Side-chain changes in a minibinder against a Haloterrigena DNA polymerase beta domain protein

The starting design was a 77-residue minibinder, modelled against a region of a DNA polymerase beta domain-containing protein from Haloterrigena. All structures and changes in binding described here were computed, not measured.

Target sequence: MAGVDLLESIGAVRIRETPQRNYVSIDPDRLQKDDSILAIEQSEFHEPIRAFVTRIREAVRETDAIEDVLGIVVFGSVARGEADRRSDIDLFVVVDGDRTSARRAVADTVADLSERRFDGDRFEFEPYVESAESARRAGPKLRKIFTEGVTVDGSERLHSIRKAVITDE

Starting binder sequence: GIVRVNVDGQEYTVDVNSPEDIAEFMRDAGKGDYNPDNIEMSYDKADGFTEEEQMRVLFLRLRLYFYLRYLRYLRSQ

Predicted starting complex, target first:
């Protein structure tokens, strides 16, 4: 609700009514490339997700076994706009590098973030971490994440992995 | 509630109350190299969309735009 009100107030999404049909349009001049988090309907998750993206990229920079973050995708109830107070924020993270090292770095980051308050609330993060190589071999779960999720941090290589996962199955 | 979506010349119908239908639509829309500025989304006023359904339509519209823009940007590199 609050996220939709914000989008309408800045004029980014509009409904044009006619006698027969309602038309839904975007004003692309009111959007920036990093506004994809705004597609998360429940705005209380915006700042926790921004923090996750920022901190994961920092942690990866500090981890020699990991070259880069290739992408971060929010999925599950938060991506669908159906989260409640007990819902975890489900996040898929793909890295270029050692998967075990990435899982450790992400787990440490999540531990720190779970202690932080965002507008007075704490949030639980549930990461699912793969390397570029292991992601290409993932099964139906990864296909579901890519088709149903909201990409909040993307790259050319994430797109390549997505295509391989979707078309190969 | 059924929305009609034209994605760069390709016509879809999507039930916004069906997560499965939305997922299938997003998958199919992602297969092409479609212009994110050439999307038309509408619904029949007589279908009586609830407030909740209207909000789902707005967010679907936004999600589709960012998704196609992201794909188009990557392909242009």

The binder's third strand lay alongside a target strand, with binder M41 and Y43 making backbone hydrogen bonds to target V24 and N22. Its second helix set L58, F59, L62, Y65 and F66 against a largely hydrophobic surface that included target L7, V13, I26, L31 and A39, then continued toward target H159 and R162. The first helix reached target I166 through R27. Each candidate was made from the best design so far and compared with it. Mutations always refer to the binder.

With R27M/Y70F, the binder was predicted to hold the target more firmly. In the first helix, R27 had rested on target I166, whereas methionine lay against T147. In the second, Y70 had touched target G154 and hydrogen-bonded to the S155 backbone, while phenylalanine packed against T151. Less polar side chains may have suited these spots, though neither change was tested alone. Both were kept.

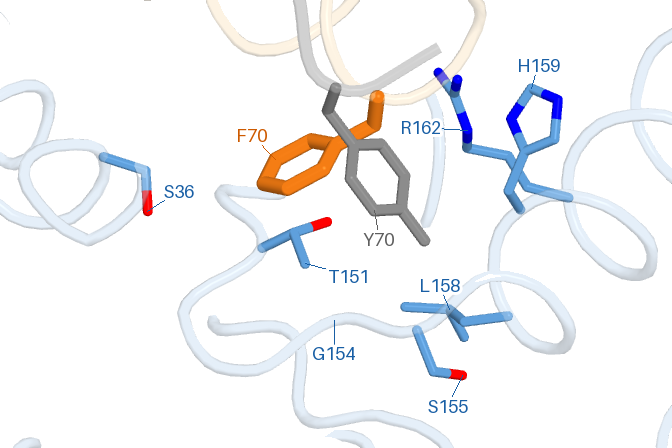
Y70F near target T151, G154 and S155, with the old side chain in gray, the new one in orange and target residues in blue. Only one of the repeated predictions is pictured each time, with dashes for its possible hydrogen bonds; the description keeps to bonds found in a majority of the models.

The A23Q/D37E variant was also computed to bind more tightly than the best design so far. A23 in the first helix had hardly reached target T147, but glutamine was long enough to hydrogen-bond to it. Loop residue 37 only grazed target P28 before and after. The new bond was a plausible but unproven cause, and binder R63 and L71 gave up contacts with target E148 and H159. The pair was carried forward.

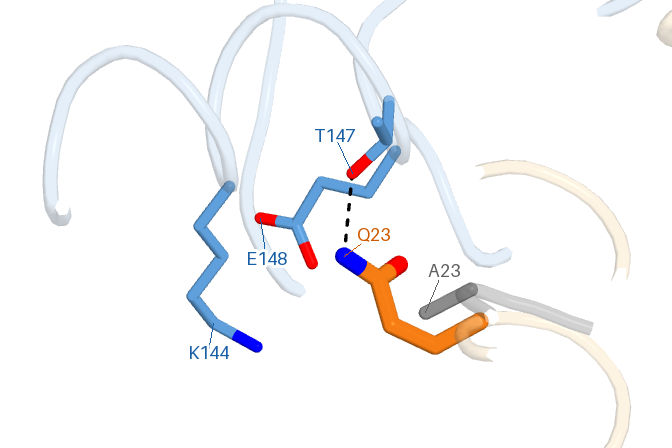
A23Q beside target K144, T147 and E148.

After F59M/Y67W, predicted affinity was far lower. Both positions lay in the second helix. Methionine retained the contacts of F59 with target A39 and E41, and tryptophan extended the packing at 67 from target T147 to F146, R162 and I166, although a hydrogen bond from the binder backbone to R162 disappeared. These contacts did not readily explain so large a drop, and the candidate was discarded.

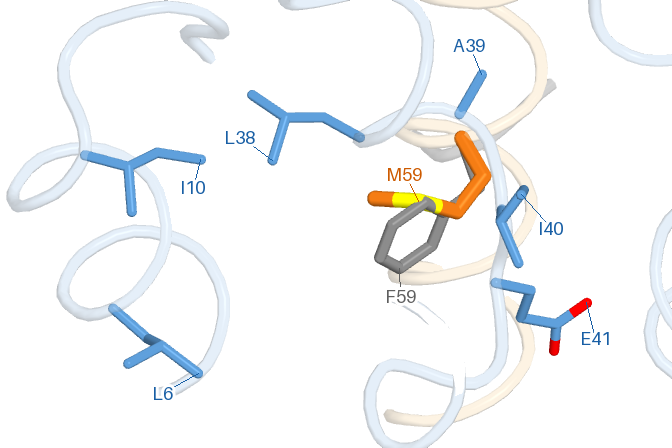
F59M beside target L38, A39, I40 and E41.

E37Y/F70W brought a large predicted loss of affinity, and the complex could no longer be modelled reliably. E37 had merely brushed target P28, while F70 had by then settled against target S36, T151 and H159. Tryptophan may have been too bulky for that space, but the loop tyrosine could also have contributed. Neither was kept.

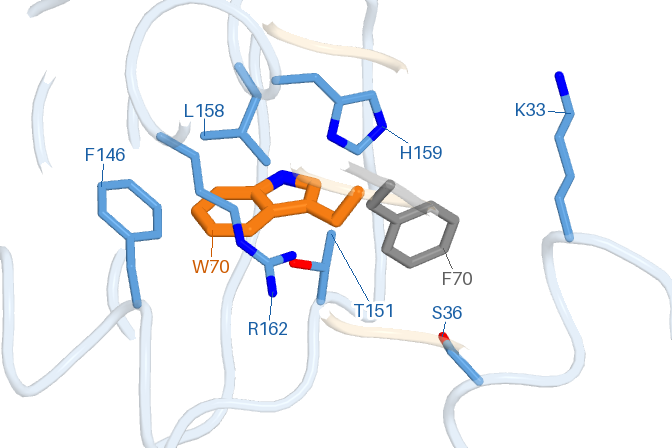
F70W near target S36, T151 and H159, with the variant overlaid on the earlier design's pose.

Carrying M27P/L62F, the design was expected to be a much weaker binder, with no dependable placement on the target. M27 had packed against target R143 and T147, and L62, in the middle of the second helix, against L31, L38 and A39. Proline lacks the backbone NH that supports a helix, and phenylalanine needs more room than leucine, so either could have been responsible. The pair was dropped.

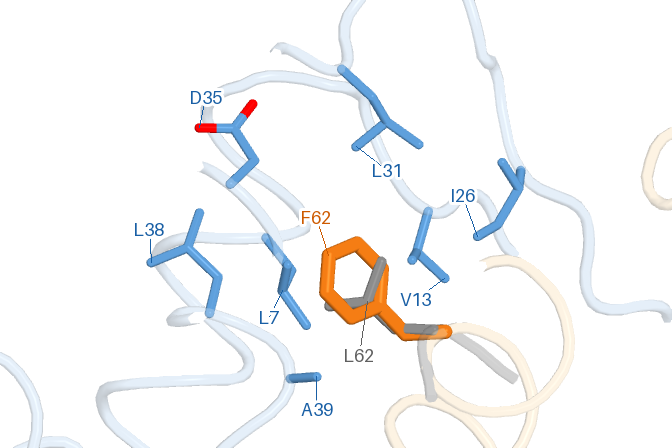
L62F among target L7, L31, L38 and A39.

With M27T/D44E in place, affinity was predicted to decrease. Threonine scarcely reached target T147, where methionine had covered both it and R143. On the third strand, the longer glutamate formed a salt bridge with target R21, which D44 had only skimmed, while binder K45 lost its contact with R21. The new charge pair possibly failed to offset the lost packing, and neither mutation was retained.

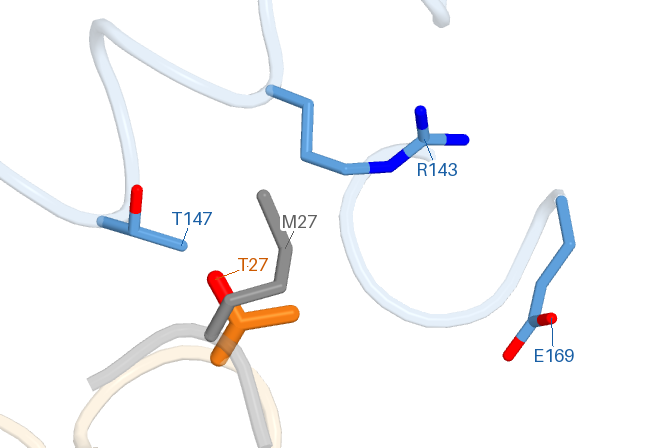
M27T beside target R143 and T147.

With R63Q/Y65I, the binder was predicted to hold the target far less firmly, and its position became uncertain. In the second helix, R63 had hydrogen-bonded to the target T147 backbone and lain against E148, while Y65 had covered target I26, P28 and L31. Both replacements were shorter and may have been unable to span those surfaces. The candidate was set aside.

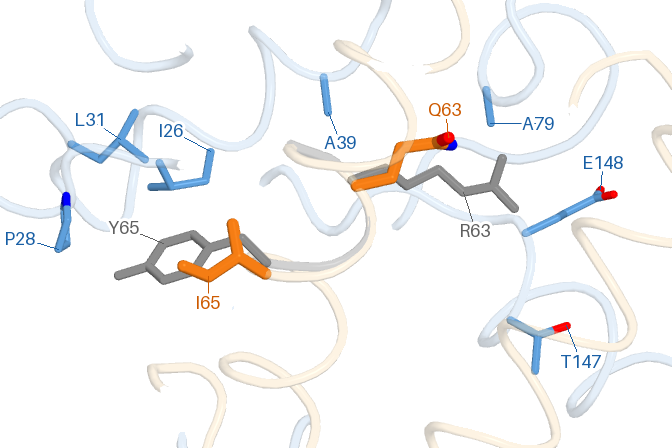
Y65I and R63Q near target I26, P28, L31, T147 and E148, with the variant overlaid on the earlier design's pose.

The M41Q/F59Y variant was computed to bind much less tightly. Glutamine preserved the strand's backbone hydrogen bonding with target V24 and packed against it. Tyrosine kept the contacts of F59 with target A39 and E41, added G3, L7 and L38, and hydrogen-bonded to the G3 and E41 backbones. Binder L71 lost touch with target K163. Burying polar groups may have cost more than the added contacts returned, although the cause was unclear. Both mutations were discarded.

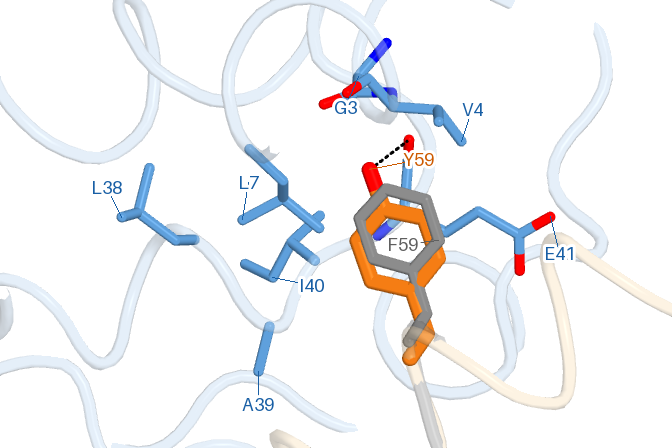
F59Y among target G3, L7, L38, A39 and E41.

After D44E/L62F, modelled affinity was far lower and no reliable complex emerged, so the pair was dropped. D44 had sat at the margin of target Q20 and R21, and L62 against L31, L38 and A39. D44E had previously appeared in a well-defined complex, whereas both candidates containing L62F lacked one. That suggested crowding by the aromatic ring at 62, without isolating it.

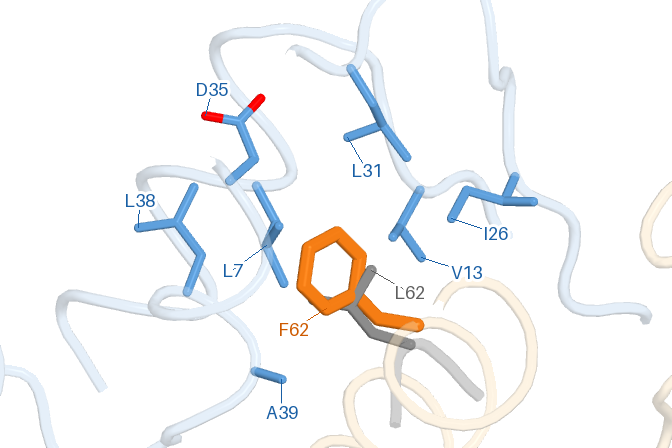
L62F beside target I26, L31, L38 and A39.

R4M/F66M led to a steep predicted loss of affinity, again without a trustworthy pose. R4 on the first strand had sat near the like-charged target R21, so removing its charge might have been expected to help. F66 in the second helix, however, had covered target L31, D35 and S36, and flexible methionine may have been a poor substitute for its flat ring. Neither change was kept.

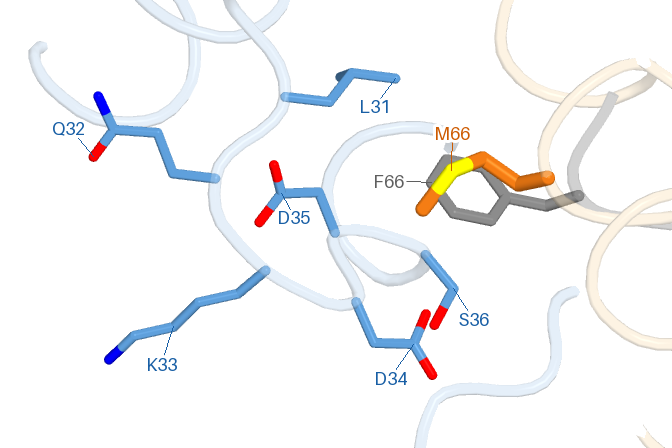
F66M near target L31, D35 and S36.

Carrying M26F/L58P, the design was expected to be a stronger binder. In the first helix, phenylalanine packed against target T147, which M26 had only grazed. In the second, proline kept the contacts of L58 with target V13 and V24 and exchanged I15 for V4. Elsewhere, binder P19 met target R80, binder R56 formed a salt bridge with target E82, and binder Y67 reached target F146, while some contacts were lost, including binder K45's salt bridge with target E17. Proline usually strains a helix, but here a small shift in fit may have helped. The credit could not be divided, and both mutations were carried forward.

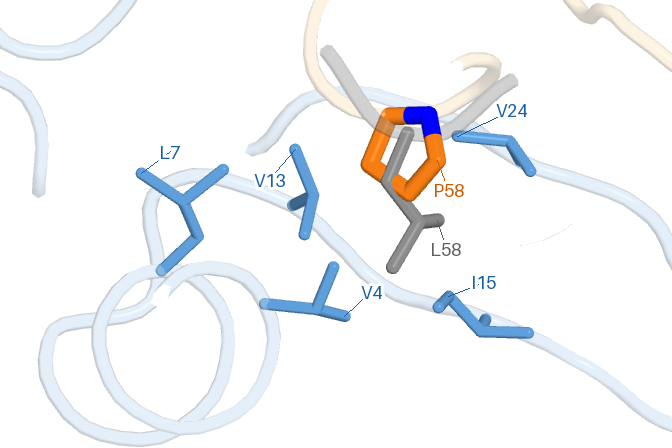
L58P among target V4, V13, I15 and V24.

With F26E/F70Q in place, affinity was predicted to fall sharply. Glutamate traded the packing of F26 on target T147 for a salt bridge with R162. Glutamine hardly touched target G154 and S155, whereas F70 had lain against T151, H159 and R162. Binder P19, M27 and P58 also lost contacts. Polar side chains apparently could not replace the rings' packing, and the candidate was discarded.

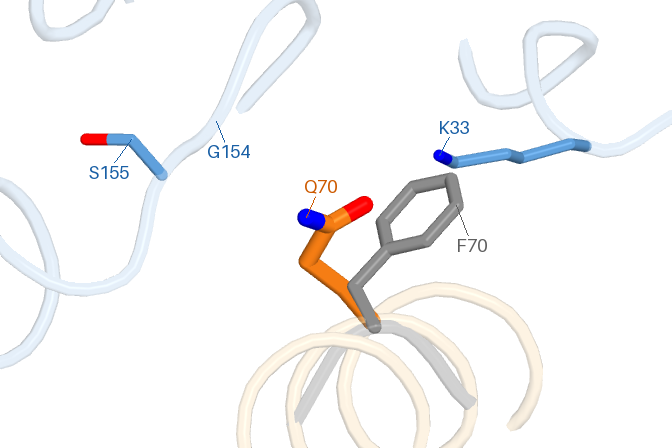
F70Q near target K33, G154 and S155, with the previous binder overlaid on the new pose.

With Q23R/E51D, the binder was predicted to hold the target about as firmly. Q23 had by this stage rested on target K144. Arginine added packing on T147 and E148 but brought a positive charge close to K144, and binder D44 lost a salt bridge it had acquired with target R21. These effects may have cancelled. Position 51 in the second helix made no consistent target contact in either form. The best design so far was unchanged.

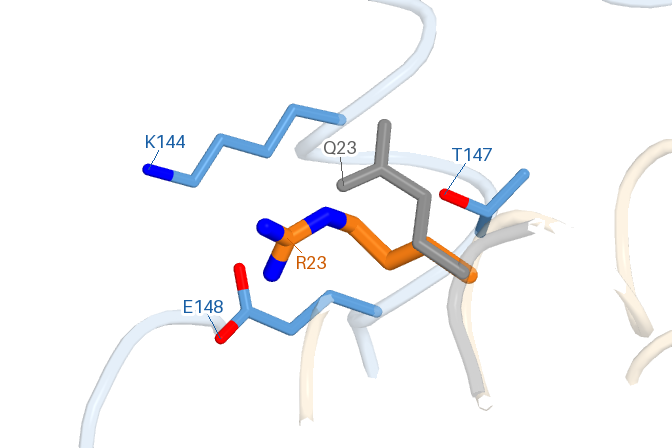
Q23R beside target K144, T147 and E148.

The F26V/R63M variant was computed to bind far less tightly and could not be placed with confidence. F26 had packed on target T147, which the smaller valine might not reach. R63 had been making only glancing contacts, with target A39, A79, R80, T147, E148 and V150, and these gave little clue to its importance. The pair was dropped.

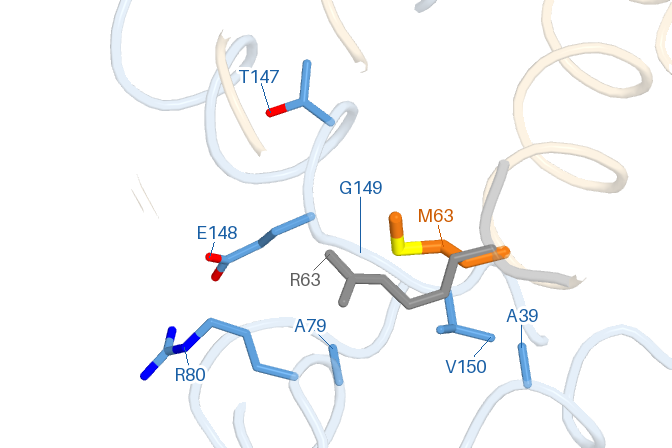
R63M near target A79, R80, T147 and E148, with the variant overlaid on the earlier design's pose.

After R63K/F66N, predicted affinity was much lower. Lysine engaged the target more directly than R63 had, packing on A39 and hydrogen-bonding to the A79 backbone. Asparagine only brushed target S36, where F66 had covered L31, K33, D35 and S36. Binder L62 and Y67 also lost packing, despite gains for Y73 and L74 farther along the helix. Removing the ring was a likely contributor, consistent with the candidate containing F66M. Neither mutation was retained.

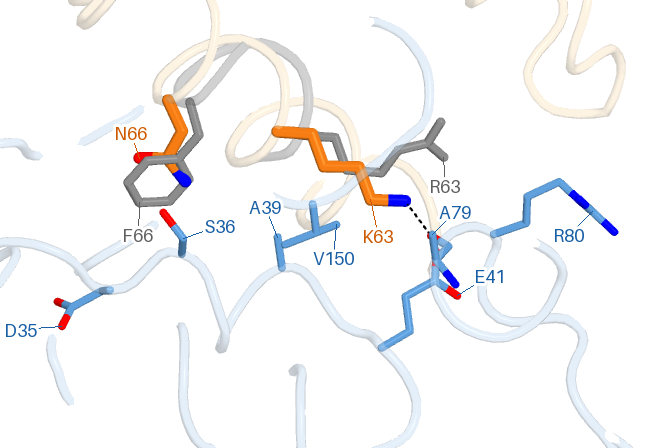
R63K and F66N near target D35, S36, A39 and A79.

Y43W/R63W brought a large predicted loss of affinity and left the pose unresolved. On the third strand, Y43 had packed against target N22 and hydrogen-bonded to it through both backbone and side chain. Tryptophan would remove that hydroxyl, and at 63 it would put a rigid ring where arginine had lightly touched the target around A79 and T147. Either could have disturbed the fit, and both were discarded.

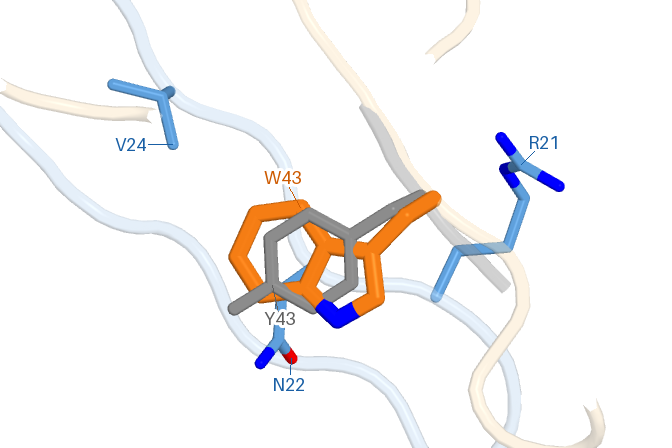
Y43W near target R21, N22 and V24, with the variant overlaid on the earlier design's pose.

The best design overall combined R27M/Y70F, A23Q/D37E and M26F/L58P. It was predicted to bind far better than the starting design, with a confidently modelled interface.

Final binder sequence: GIVRVNVDGQEYTVDVNSPEDIQEFFMDAGKGDYNPENIEMSYDKADGFTEEEQMRVPFLRLRLYFYLRFLRYLRSQ

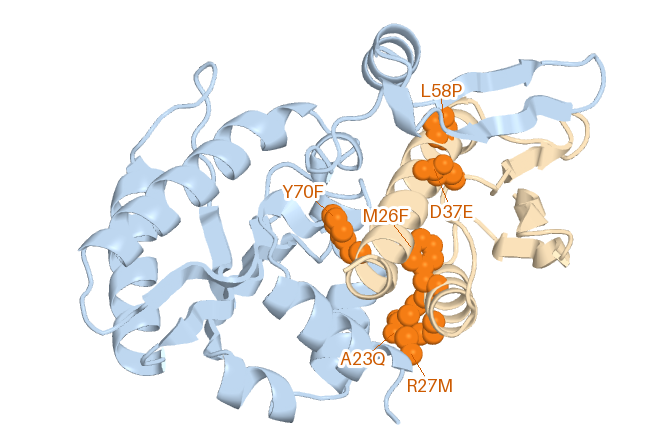
The whole final complex, with the target in pale blue, the binder in pale orange and side chains that differ from the start as orange spheres.

For this target, the predictions favored keeping the pairing of binder M41 and Y43 with target V24 and N22, alongside a closely fitted second helix. On that helix, they favored phenylalanine at 59 against target A39 and E41, leucine at 62 against L31 and L38, tyrosine at 65 over I26 and P28, and phenylalanine at 66 and 70 against the surfaces around S36 and T151. The first helix did best with large nonpolar residues at 26 and 27 against target T147, and accepted glutamine or arginine at 23. Proline at 58 was accommodated together with F26. Arginine at 63 seemed worth keeping, since every candidate that replaced it fared far worse, although each also carried another mutation.

The predictions argued against extra bulk at 62 and 70, smaller or polar residues at 26, 27 and 66, and trading packing for a salt bridge or hydrogen bond. Because mutations came in pairs, these preferences remain inferences about each position.